# Reading a nanobody interface on a nucleoside diphosphate kinase regulator

## The target and its site

The target is a nucleoside diphosphate kinase regulator from Massilia; the chain shown may be only one domain of it. The binder is a nanobody, a single antibody domain that reaches its target mainly through three loops, CDR1, CDR2 and CDR3. Both chains are numbered sequentially from their first residue, so the nanobody numbers follow no antibody scheme.

Target sequence: MTHKLPRIFVSSTDFERLMARLRALPIADADRLQGLADELDRADVRDCRAMPADVVMMGSTVTFAIGTGADLTLTLVYPDEMDGQADRISVFAPVGSALLGLPVGARIEWPRPDGLTQLITIKQVS

Starting binder: QVQLVESGGGLVQVGGSLRLSCVVSGSISNNYEIGWYRQAPGKRREMVADIDIGNLPYYAGSVKGRFTISRDNAKKTSYLQMNNVKPEDTGVYYCRLEGDYDYWGQGTQVTVSS

Folding the sequences together gives this model.
């Protein structure tokens, strides 16, 4: 769990679908995904018509950077939509979880396996 | 299904070098984090090194400057180059893939002898 994450925006449709998948998780996966569950529990859940225009939603194509790394452009999908295509990232992957619900320009600290954090910067959403 | 197979473990003398490999198979894109963990007898499994989807490496303090993690996305393989090994590096080394779920290999034994 990170201690300085901003409140995220999530459409009601995405919220329901994400919560359903999280509730179905085996115990072995639940600890790693607790951060995402916590973010959803405190999310600003809105009807899709009330969502801010430049916020990462399920299905968004996001250009972002991790730390000082080069830009990556990936489409945020549900785990069951991962079929080996190179341009997809699962919302259940650590970086995918960090992107959800944040606007262009957001900078977020997300947990690393070593207990430190890394900075993710959202540059474009479409 | 995603499967991870480690290789390259064995006996190595103090101060020596060893290279571990982890081959990833199955239907998965290259958009995952992959790392190396180790477990010595009587101790908890600990992170050794990790490489993110943008190819940025991270290291535990105990191995920084001695170990190097890398990945070859064309071969779906991660490498752990272990240099200047010490007795405390003895343990079973596991690769871990953080994709949609956590995937672990079976482990490979590294034993550092004097």
């Amino acid at each position: 769990m990170t201690h300085k994450l901003p409140r995220i925006f999530v459409s009601s449709t995405d919220f329901e679908r994400l919560m359903a998948r999280l509730r179905a998780l085996p115990i072995a996966d639940a600890d790693r995904l607790q951060g995402l569950a916590d973010e959803l529990d405190r999310a600003d859940v809105r009807d899709c018509r009330a969502m801010p225009a430049d916020v990462v939603m399920m299905g968004s194509t996001v250009t972002f950077a991790i730390g000082t790394g080069a830009d990556l452009t990936l489409t945020l999908v549900y785990p069951d939509e991962m079929d080996g295509q190179a341009d997809r990232i699962s919302v259940f992957a650590p970086v995918g979880s960090a992107l959800l619900g944040l606007p262009v320009g957001a900078r977020i600290e997300w947990p690393r396996p070593d207990g430190l954090t890394q900075l993710i910067t959202i540059k474009q959403v479409s | 299904q995603v499967q991870l197979v480690e290789s390259g473990g064995g006996l190595v003398q103090v101060g020596g070098s060893l290279r571990l490999s982890c081959v990833v198979s199955g239907s998965i894109s290259n958009n995952y984090e992959i790392g190396w963990y180790r477990q010595a007898p009587g101790k908890r499994r600990e992170m050794v090194a990790d490489i993110d989807i943008g190819n940025l490496p991270y290291y535990a303090g105990s191995v920084k400057g001695r170990f190097t993690i890398s990945r070859d996305n064309a071969k779906k393989t991660s490498y752990l180059q272990m240099n200047n090994v010490k007795p405390e590096d003895t343990g079973v080394y596991y690769c871990r893939l953080e994709g949609d779920y956590d995937y672990w290999g079976q482990g490979t034994q590294v034993t550092v002898s004097s």

The structures and the effects on binding are all computed: they come from a structure prediction model's judgement of the interface, and nothing here was measured.

The target's site is mixed. Strand residues F64, I66, L72 and L74 form a greasy patch, with V95 close by. A loop from M82 to D87 runs along one side and leads into the strand residues R88, I89 and S90. Helix residues D29 and R32 bring charge, P79 and F92 offer flat nonpolar surface, and R112, P113, D114 and Q118 form another edge.

In the starting design, CDR1 lies near the 82–90 stretch, CDR2 covers the greasy patch and the R112 edge, and CDR3 sits around R32 and P79. Each mutant below is compared with the current lead, the best design so far. Try to guess each answer before reading on.

## CDR1 and CDR2 across the strands

Would you expect N31H+G54N to destabilise the binder–target complex?

No, the predicted stability stays about the same, and the current lead is kept. In CDR1, the binder's N31 packs on target L74, and its side chain hydrogen-bonds to the backbone of A86 and R88. H31 keeps only the L74 contact. In CDR2, G54 sits lightly against I66 and L72, while N54 makes a hydrogen bond to the backbone of I66. The polar contact gained at 54 may offset those lost at 31, but the pair was not separated.

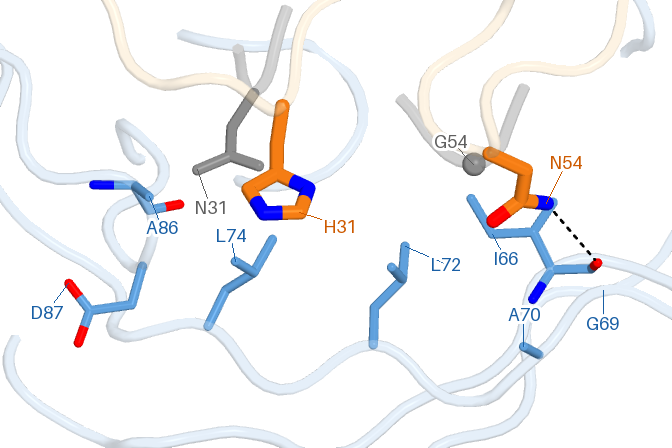
Close-up of N31H+G54N with target residues I66, L72, L74 and A86 among those drawn; the old side chains are gray, the new ones orange and the target's residues blue. Here and below, any dashes link polar atoms that lie close in one sampled model; only those that persist from model to model count as bonds in the text.

Following E33D+D52N, how does the binder compare with the current lead in its binding to the target?

It is predicted to bind better, and both edits are carried forward. In CDR1, E33 only grazes target P94, V95, P113 and Q118; the shorter D33 packs on P94. In CDR2, D52 packs on I66, while N52 hydrogen-bonds to Q118. Asparagine is neutral and polar, which plausibly suits a glutamine partner better than a charged group does. The two edits came together, so neither can claim the gain.

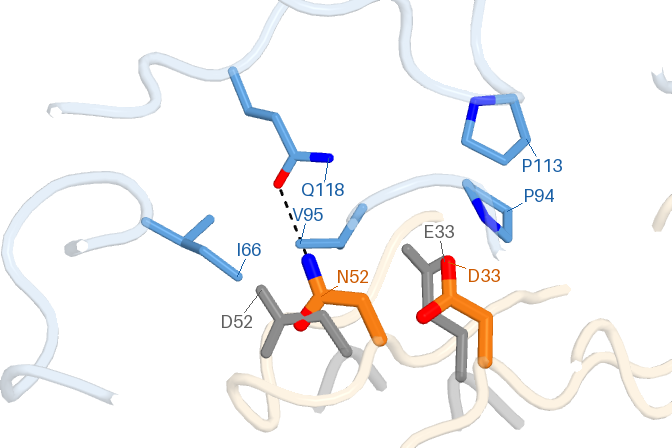
Close-up of E33D+D52N, with target residues I66, P94, V95, P113 and Q118.

Does D33K+Y58F+G99K+D102A make this binder a better binder?

No, a much worse one by prediction, so the lead stays. The model cannot place this mutant reliably, which leaves only the lead's contacts to reason from. There, D33 packs on target P94, and Y58 in CDR2 packs on R112 and hydrogen-bonds to Q118. In CDR3, G99 pairs backbone to backbone with A93, and D102 forms a salt bridge with R32. Phenylalanine has no hydroxyl to bond with Q118, which may contribute, but four edits share the blame.

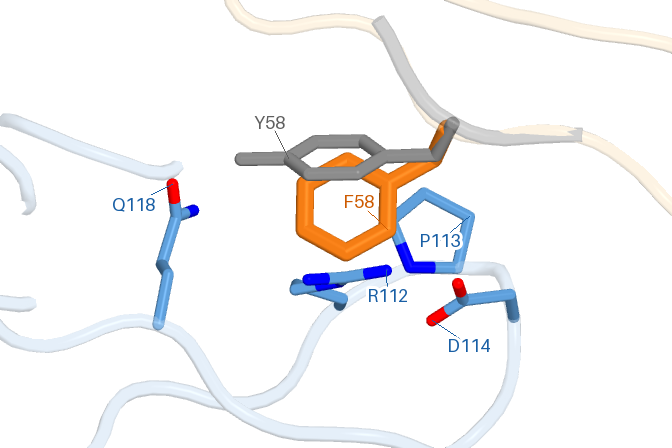
Close-up of Y58F, laid onto the earlier design's pose, with target residues R112, P113, D114 and Q118.

Does G54I leave binding intact?

Yes, the prediction is essentially untouched, and the lead does not change. G54 in CDR2 has only light contact with target I66 and L72; I54 packs properly on both. Elsewhere, the binder's I28 gains a contact with M82. A nonpolar side chain suits this greasy patch, yet the added packing brings no predicted gain, and the contacts don't show why.

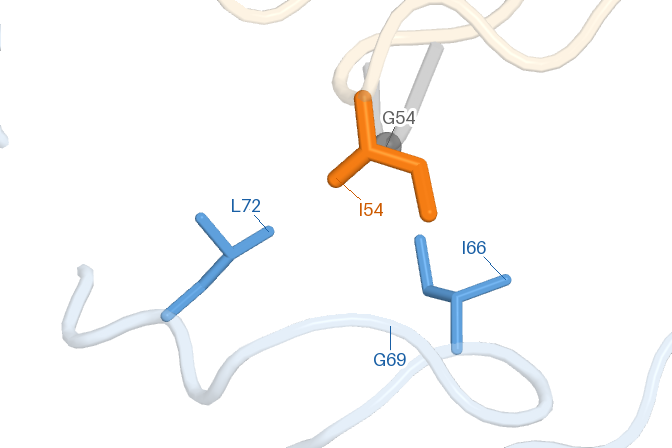
Close-up of G54I, with target residues I66, G69 and L72.

## The foot of CDR3 and the middle of CDR1

I hope you don't mind my asking, but does D33H+Y101E reduce how well the binder holds onto the target?

Yes, the predicted hold is greatly reduced, and the lead is kept. No dependable pose emerges for the mutant. In the lead, D33 packs on target P94, while Y101 in CDR3 rests its ring on L25, P79 and F92. Glutamate would bring a negative charge to that nonpolar surface, a likely mismatch. D33H changed at the same time, so its share is unknown.

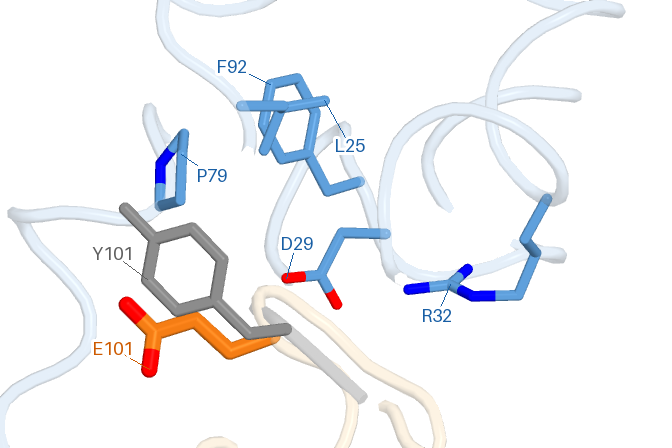
Close-up of Y101E, laid onto the earlier design's pose, with target residues L25, D29, R32, P79 and F92.

Any binding benefit from N31D?

None. It is a large predicted liability, and the lead stays. This is a single edit in the middle of CDR1. N31 packs on target L74, R88 and I89, and its side chain bonds to the backbone of A86 and R88. D31 packs on M82 and I89 instead and bonds to the backbone of S90. Contacts from the binder's D33 to P94 and from E98 to R32 disappear too. N31H, paired with G54N, lost the same two hydrogen bonds without a net cost, so the added negative charge beside greasy residues may matter more here.

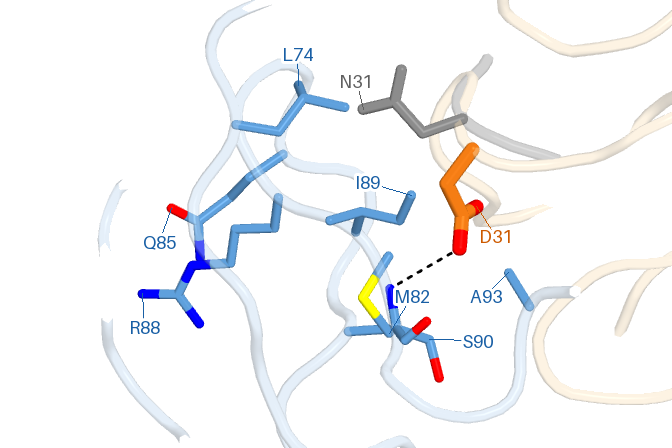
Close-up of N31D, with target residues L74, M82, R88, I89 and S90 among those drawn.

Would you expect S29Y+N31Y+D33F+Y58H to destabilise the complex?

Yes, the complex is predicted to be strongly destabilised, and nothing is carried forward. The mutant has no pose worth reading. In the lead, S29 lies lightly along the target's 82–88 stretch, N31 holds the backbone of A86 and R88, D33 packs on P94, and Y58 bonds to Q118. The three CDR1 edits all put large rings where smaller side chains sat, so crowding is a fair suspicion. No single edit can be singled out.

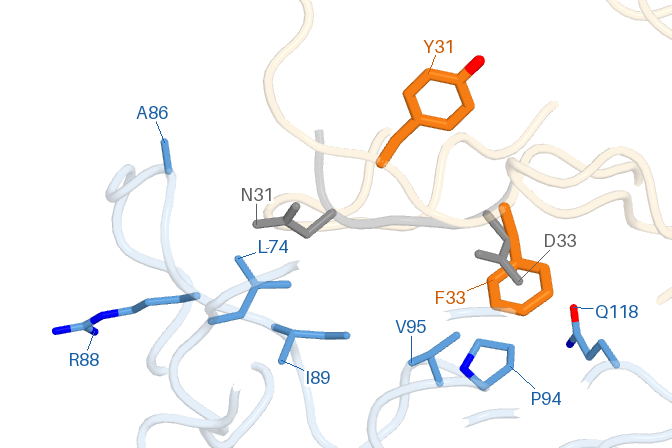
Close-up of N31Y+D33F, with target residues L74, A86, R88, P94 and V95 among those drawn.

Following D33G, how does the binder compare with the current lead?

It is predicted to bind worse, and D33 is retained. Here position 33 is tested alone. D33 packs on target P94; G33 has no side chain and makes no lasting contact. N31 also loses its packing on R88 and I89, and N52 its hydrogen bond to Q118, although the backbone of D100 gains one to R32. The missing side chain probably costs both the P94 contact and some support for its neighbours.

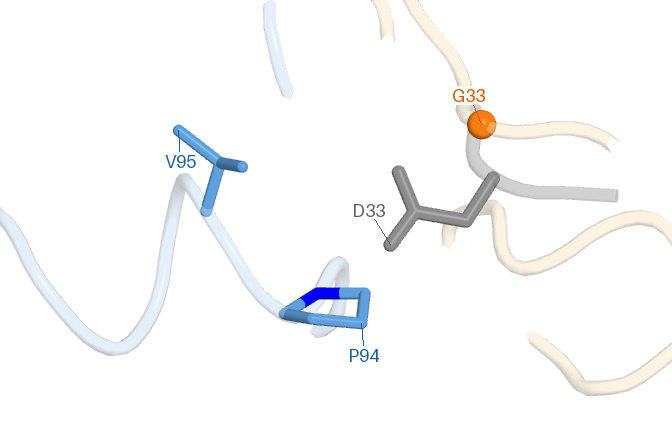
Close-up of D33G, with target residues P94 and V95.

## CDR3 beside R32

Does R96W make this binder a better binder?

No, a worse one by prediction, so the lead is unchanged. R96 in CDR3 sits close to target R32, positive charge near positive charge. W96 removes that clash and packs on R32, and the binder's E98 gains a salt bridge with the same arginine. On contacts alone this looks like an improvement, so they do not explain the result.

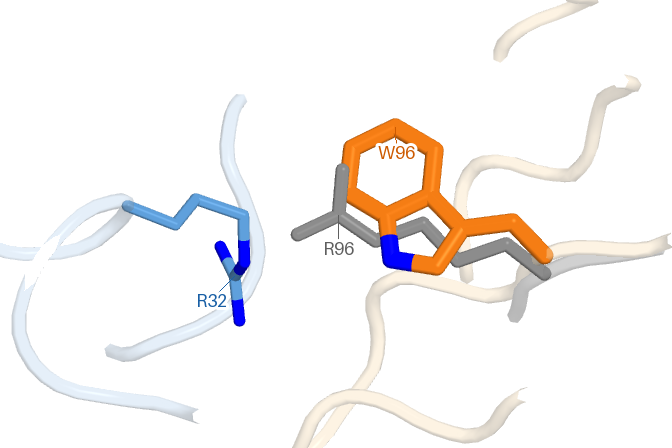
Close-up of R96W, with target residue R32.

Does R96M+D102W leave binding intact?

No, it is predicted to impair binding badly, and the lead stays. The model offers no convincing arrangement for this mutant. In the lead, R96 sits near target R32 with like charge, while D102 packs on R32, forms a salt bridge with it, and bonds through its own backbone to D29. Tryptophan is bulky and carries no charge to pair with R32, which may hurt. R96M came along with it, so the cause remains open.

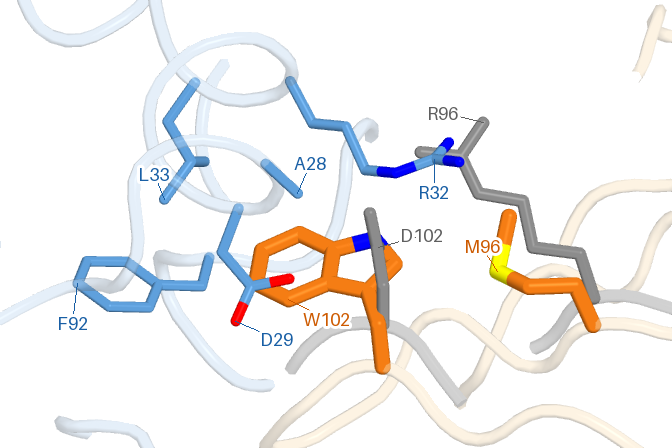
Close-up of R96M+D102W, with target residues D29, R32 and F92 among those drawn.

Does D102E reduce how well the binder holds onto the target?

No, the predicted hold becomes firmer, and E102 joins the lead. Tested alone, E102 keeps the backbone hydrogen bond to target D29 and the packing on R32. The salt bridge with R32 is no longer seen, but neither is the closeness of like charges between D102 and D29. The binder's I28 also gains a contact with M82. Glutamate is one carbon longer with the same charge, so relief from the repulsion at D29 is a reasonable guess.

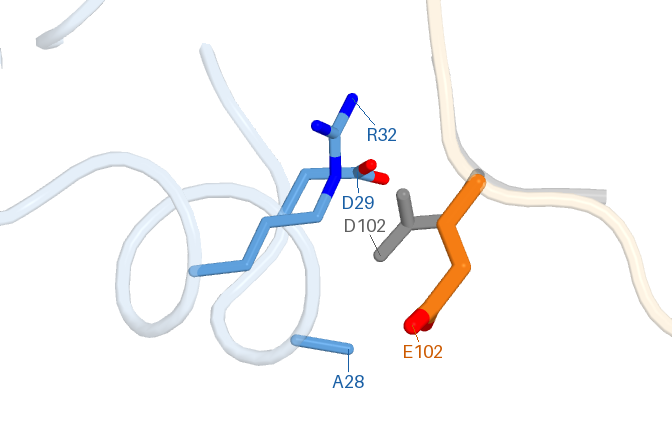
Close-up of D102E, with target residues A28, D29 and R32.

## CDR1 along the 82–90 stretch, with CDR2 alongside

Any binding benefit from S29H?

None. It is a predicted liability, and S29 is kept. S29 in CDR1 packs on target G84, and its side chain hydrogen-bonds to the backbone of R88. H29 packs on Q85 and A86 instead. Contacts made by three other binder residues go as well: I28 with M82, N31 with I89 and D33 with P94. Histidine is much larger than serine, and its bulk may be unsettling the loop.

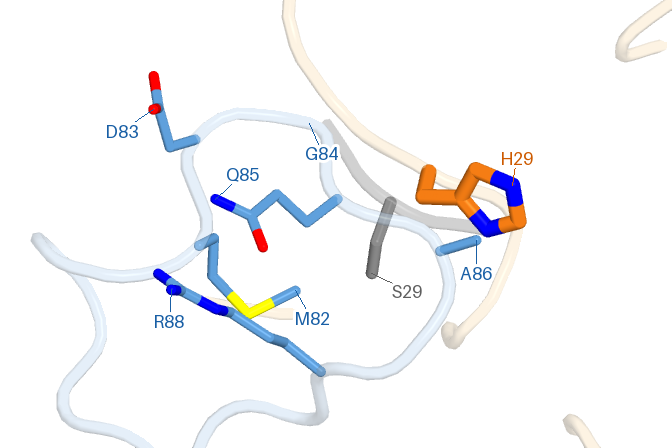
Close-up of S29H, with target residues G84, Q85, A86 and R88 among those drawn.

Would you expect S29N+N31F+N52I+Y58R to destabilise the complex?

Yes, strongly so by prediction, and the lead holds. The binder also shifts on the target. N29 bonds to the backbone of target Q85 and R88, F31 packs on L72, L74, I89 and V95, I52 packs on R112 and L116, and R58 forms a salt bridge with D114. Against that, N31's bonds to A86 and R88 are gone, as are the bonds from N52 and Y58 to Q118, and M47 and D50 lose D114 and P113. Greasy contact may not repay the lost polar ones, though the four edits cannot be untangled.

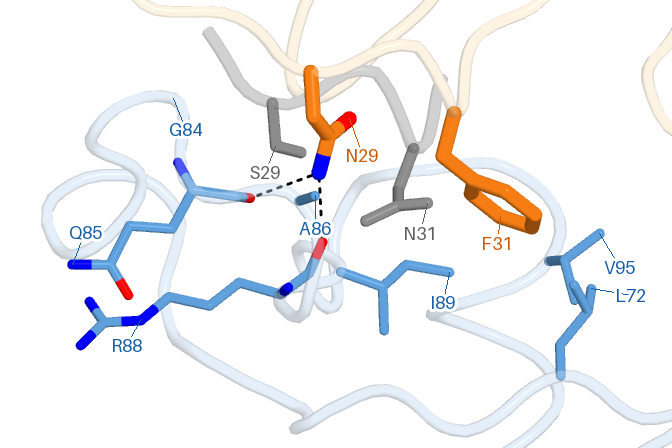
Close-up of S29N+N31F, with target residues L72, Q85, A86, R88, I89 and V95 among those drawn.

Following I28P+D50T+I53R+Y58H, how does the binder compare with the current lead?

It is predicted to bind far worse, and none of the four edits is kept. The mutant's pose is too uncertain to interpret. In the lead, I28 packs on target M82, D50 on P113 and Y58 on R112, while I53 in CDR2 packs on F64, I66, L72 and V95. Arginine would put a positive charge among those nonpolar residues, a plausible problem, but one shared with three other edits.

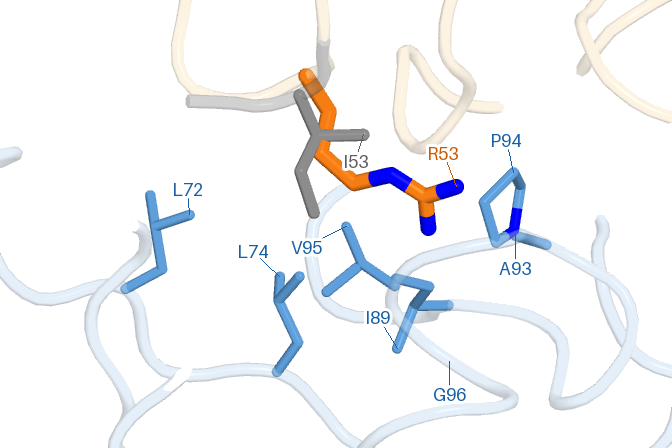
Close-up of I53R, laid onto the earlier design's pose, with target residues L72, L74, P94 and V95 among those drawn.

## All three loops at once

Does I28P+N30S+G54A+D100S make this binder a better binder?

Yes, by prediction it does, and all four edits are carried forward. In CDR1, I28 packs on target M82; P28 packs on M82 and D83 and pairs backbone to backbone with G84. Position 30 makes no steady contact before or after. In CDR2, A54 packs on I66, where G54 hardly reached, and L56 gains G69. In CDR3, D100 packs on P79 and M82; S100 keeps P79, hydrogen-bonds to S90, and bonds through its backbone to R32. Some contacts are lost: S29's bond to the backbone of R88, and N31's packing on R88 and I89. Small, polar serine may suit S90 well, but no edit was tested alone.

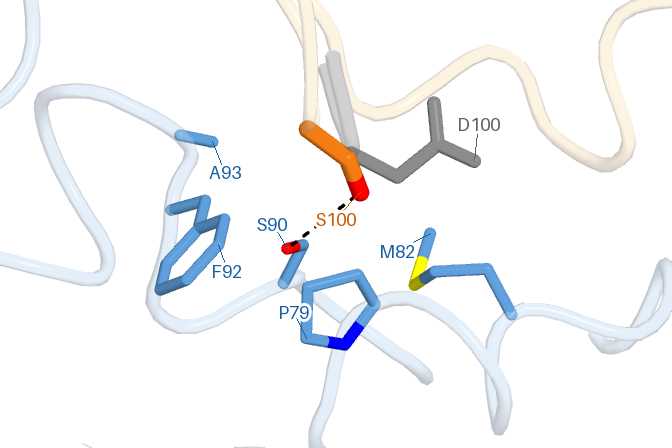
Close-up of D100S, with target residues P79, M82, S90, F92 and A93.

Does N31S+D50E+Y58P+R96S leave binding intact?

No, it is predicted to impair binding severely, and the lead remains. No usable pose comes out. In the lead, N31 packs on target L74 and bonds to the backbone of A86 and R88, D50 packs on P113, Y58 packs on R112 and bonds to Q118, and R96 lies only loosely near R32. Proline at 58 has neither the ring nor the hydroxyl of tyrosine, a likely handicap, though not an isolated one.

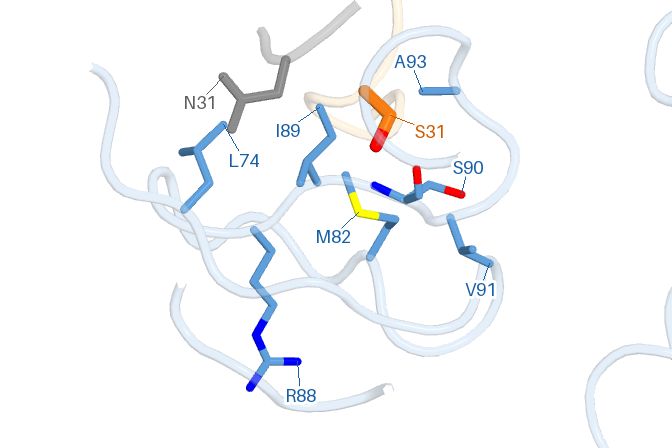
Close-up of N31S, laid onto the earlier design's pose, with target residues L74, M82, R88, I89 and S90 among those drawn.

Does D33P+D50A+Y58W+Y101F reduce how well the binder holds onto the target?

Yes, the predicted hold drops sharply, and the lead is kept. The mutant's placement cannot be trusted. In the lead, D33 touches target P94 lightly, D50 packs on P113, Y58 packs on R112 and bonds to Q118, and Y101 packs on L25 and P79. Tryptophan is larger than tyrosine and may fit poorly at 58, but the failure belongs to the whole set.

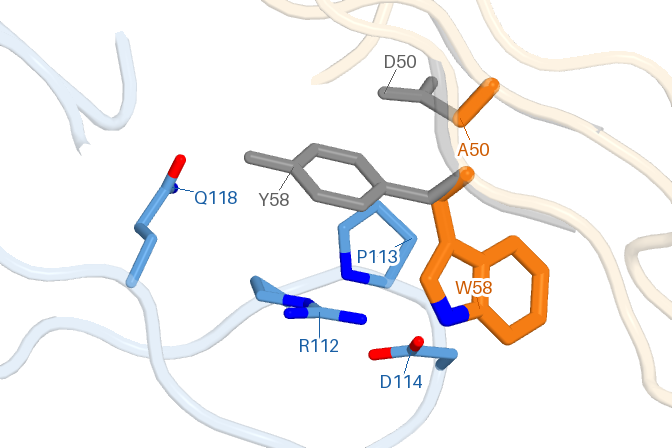
Close-up of D50A+Y58W, laid onto the earlier design's pose, with target residues R112, P113, D114 and Q118.

Any binding benefit from S29L?

None. It is a predicted liability, and S29 stays. S29 now brushes target M82, Q85 and R88, while L29 finds no steady contact at all. Around it, the binder's P28 swaps M82 for G84 and loses its backbone pairing there, and L56 lets go of G69. Y32 gains M82 and I53 gains F64, but this does not make up the difference. A larger, greasy side chain with nothing to pack on probably disturbs the loop more than it helps.

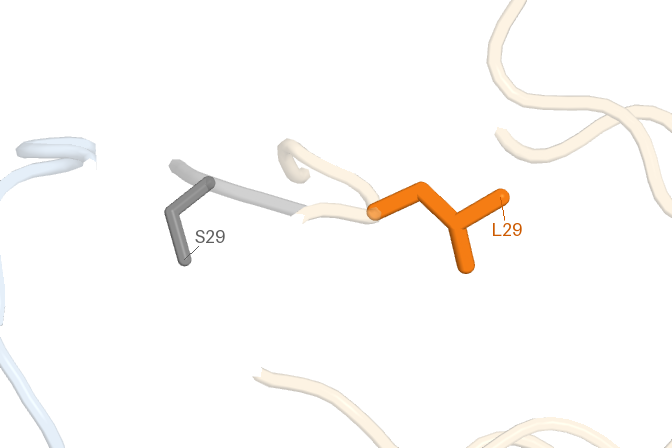
Close-up of S29L, with the old binder laid onto the new pose and no target residue close enough to be drawn.

Would you expect S29I+D50L+Y58L+G99S to destabilise the complex?

Yes, the complex is predicted to be strongly destabilised, and the lead is unchanged. Once more, there is no reliable pose. In the lead, S29 and G99 touch the target only lightly, D50 packs on target P113, and Y58 packs on R112 and bonds to Q118. Leucine cannot make that hydrogen bond, which may contribute, but the edits were not separated.

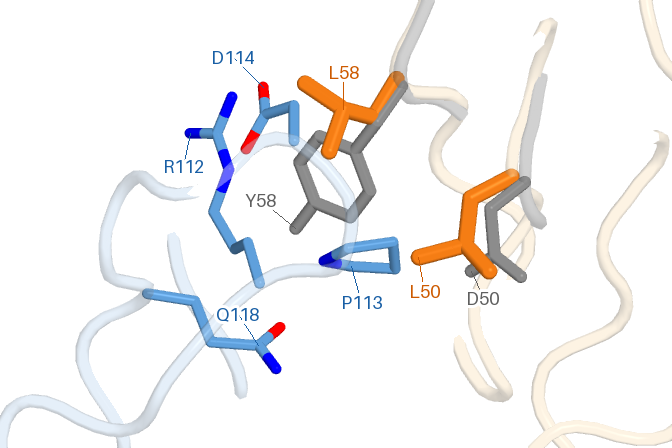
Close-up of D50L+Y58L, laid onto the earlier design's pose, with target residues R112, P113, D114 and Q118.

## The best design

The best design is the lead that came out of I28P+N30S+G54A+D100S, which also carries E33D, D52N and D102E. It is predicted to bind far better than the starting binder, with a confidently modelled interface.

Final binder: QVQLVESGGGLVQVGGSLRLSCVVSGSPSSNYDIGWYRQAPGKRREMVADINIANLPYYAGSVKGRFTISRDNAKKTSYLQMNNVKPEDTGVYYCRLEGSYEYWGQGTQVTVSS

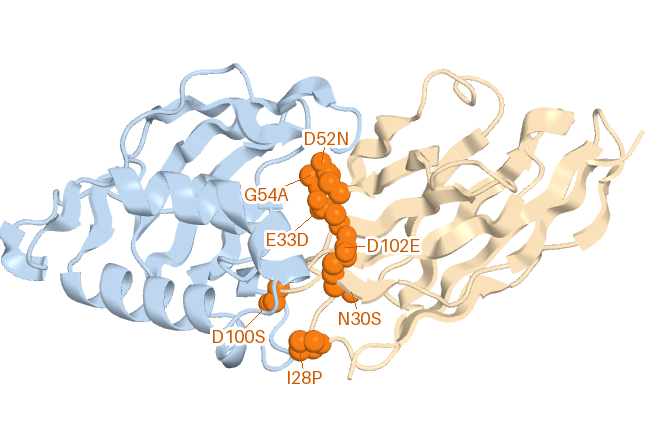
The whole final complex, with the target in pale blue, the binder in pale orange and the side chains that differ from the start as orange spheres.

## What this target wants from a binder

In CDR1, the predictions favor asparagine at 31, whose side chain reaches the backbone of target A86 and R88. Aspartate there is costly on its own; histidine was tolerated alongside G54N. Position 29 favors small serine, since histidine and leucine each do worse alone. Position 33 wants a side chain: aspartate beats glycine near P94. Proline at 28 fits beside M82 and G84, though it was tested only in company.

In CDR2, I53 covers the greasy patch around L72 and V95, and a charge there is probably best avoided, though I53R was never tried alone. Position 54 is forgiving: asparagine and isoleucine changed little, and alanine arrived with a winning group. N52 and Y58 both bond to Q118. Every mutant that altered Y58 did far worse, as did every one that altered D50, but always with other edits, so keeping both is prudent rather than proven.

In CDR3, Y101 supplies a ring for L25 and P79, and a charge looks unsuitable there, though Y101E also came with another edit. Near R32, position 102 favors a negative side chain, with glutamate ahead of aspartate. S100 adds a polar contact with S90. R96 is better kept than changed to tryptophan, despite its like charge beside R32.

Overall, the predictions favor small or polar CDR1 residues along the 82–90 stretch, nonpolar ones over the greasy patch, and negative charge facing R32. They warn against bulk at 29, against charge on nonpolar surface, and against assuming that a longer list of contacts means a better predicted result.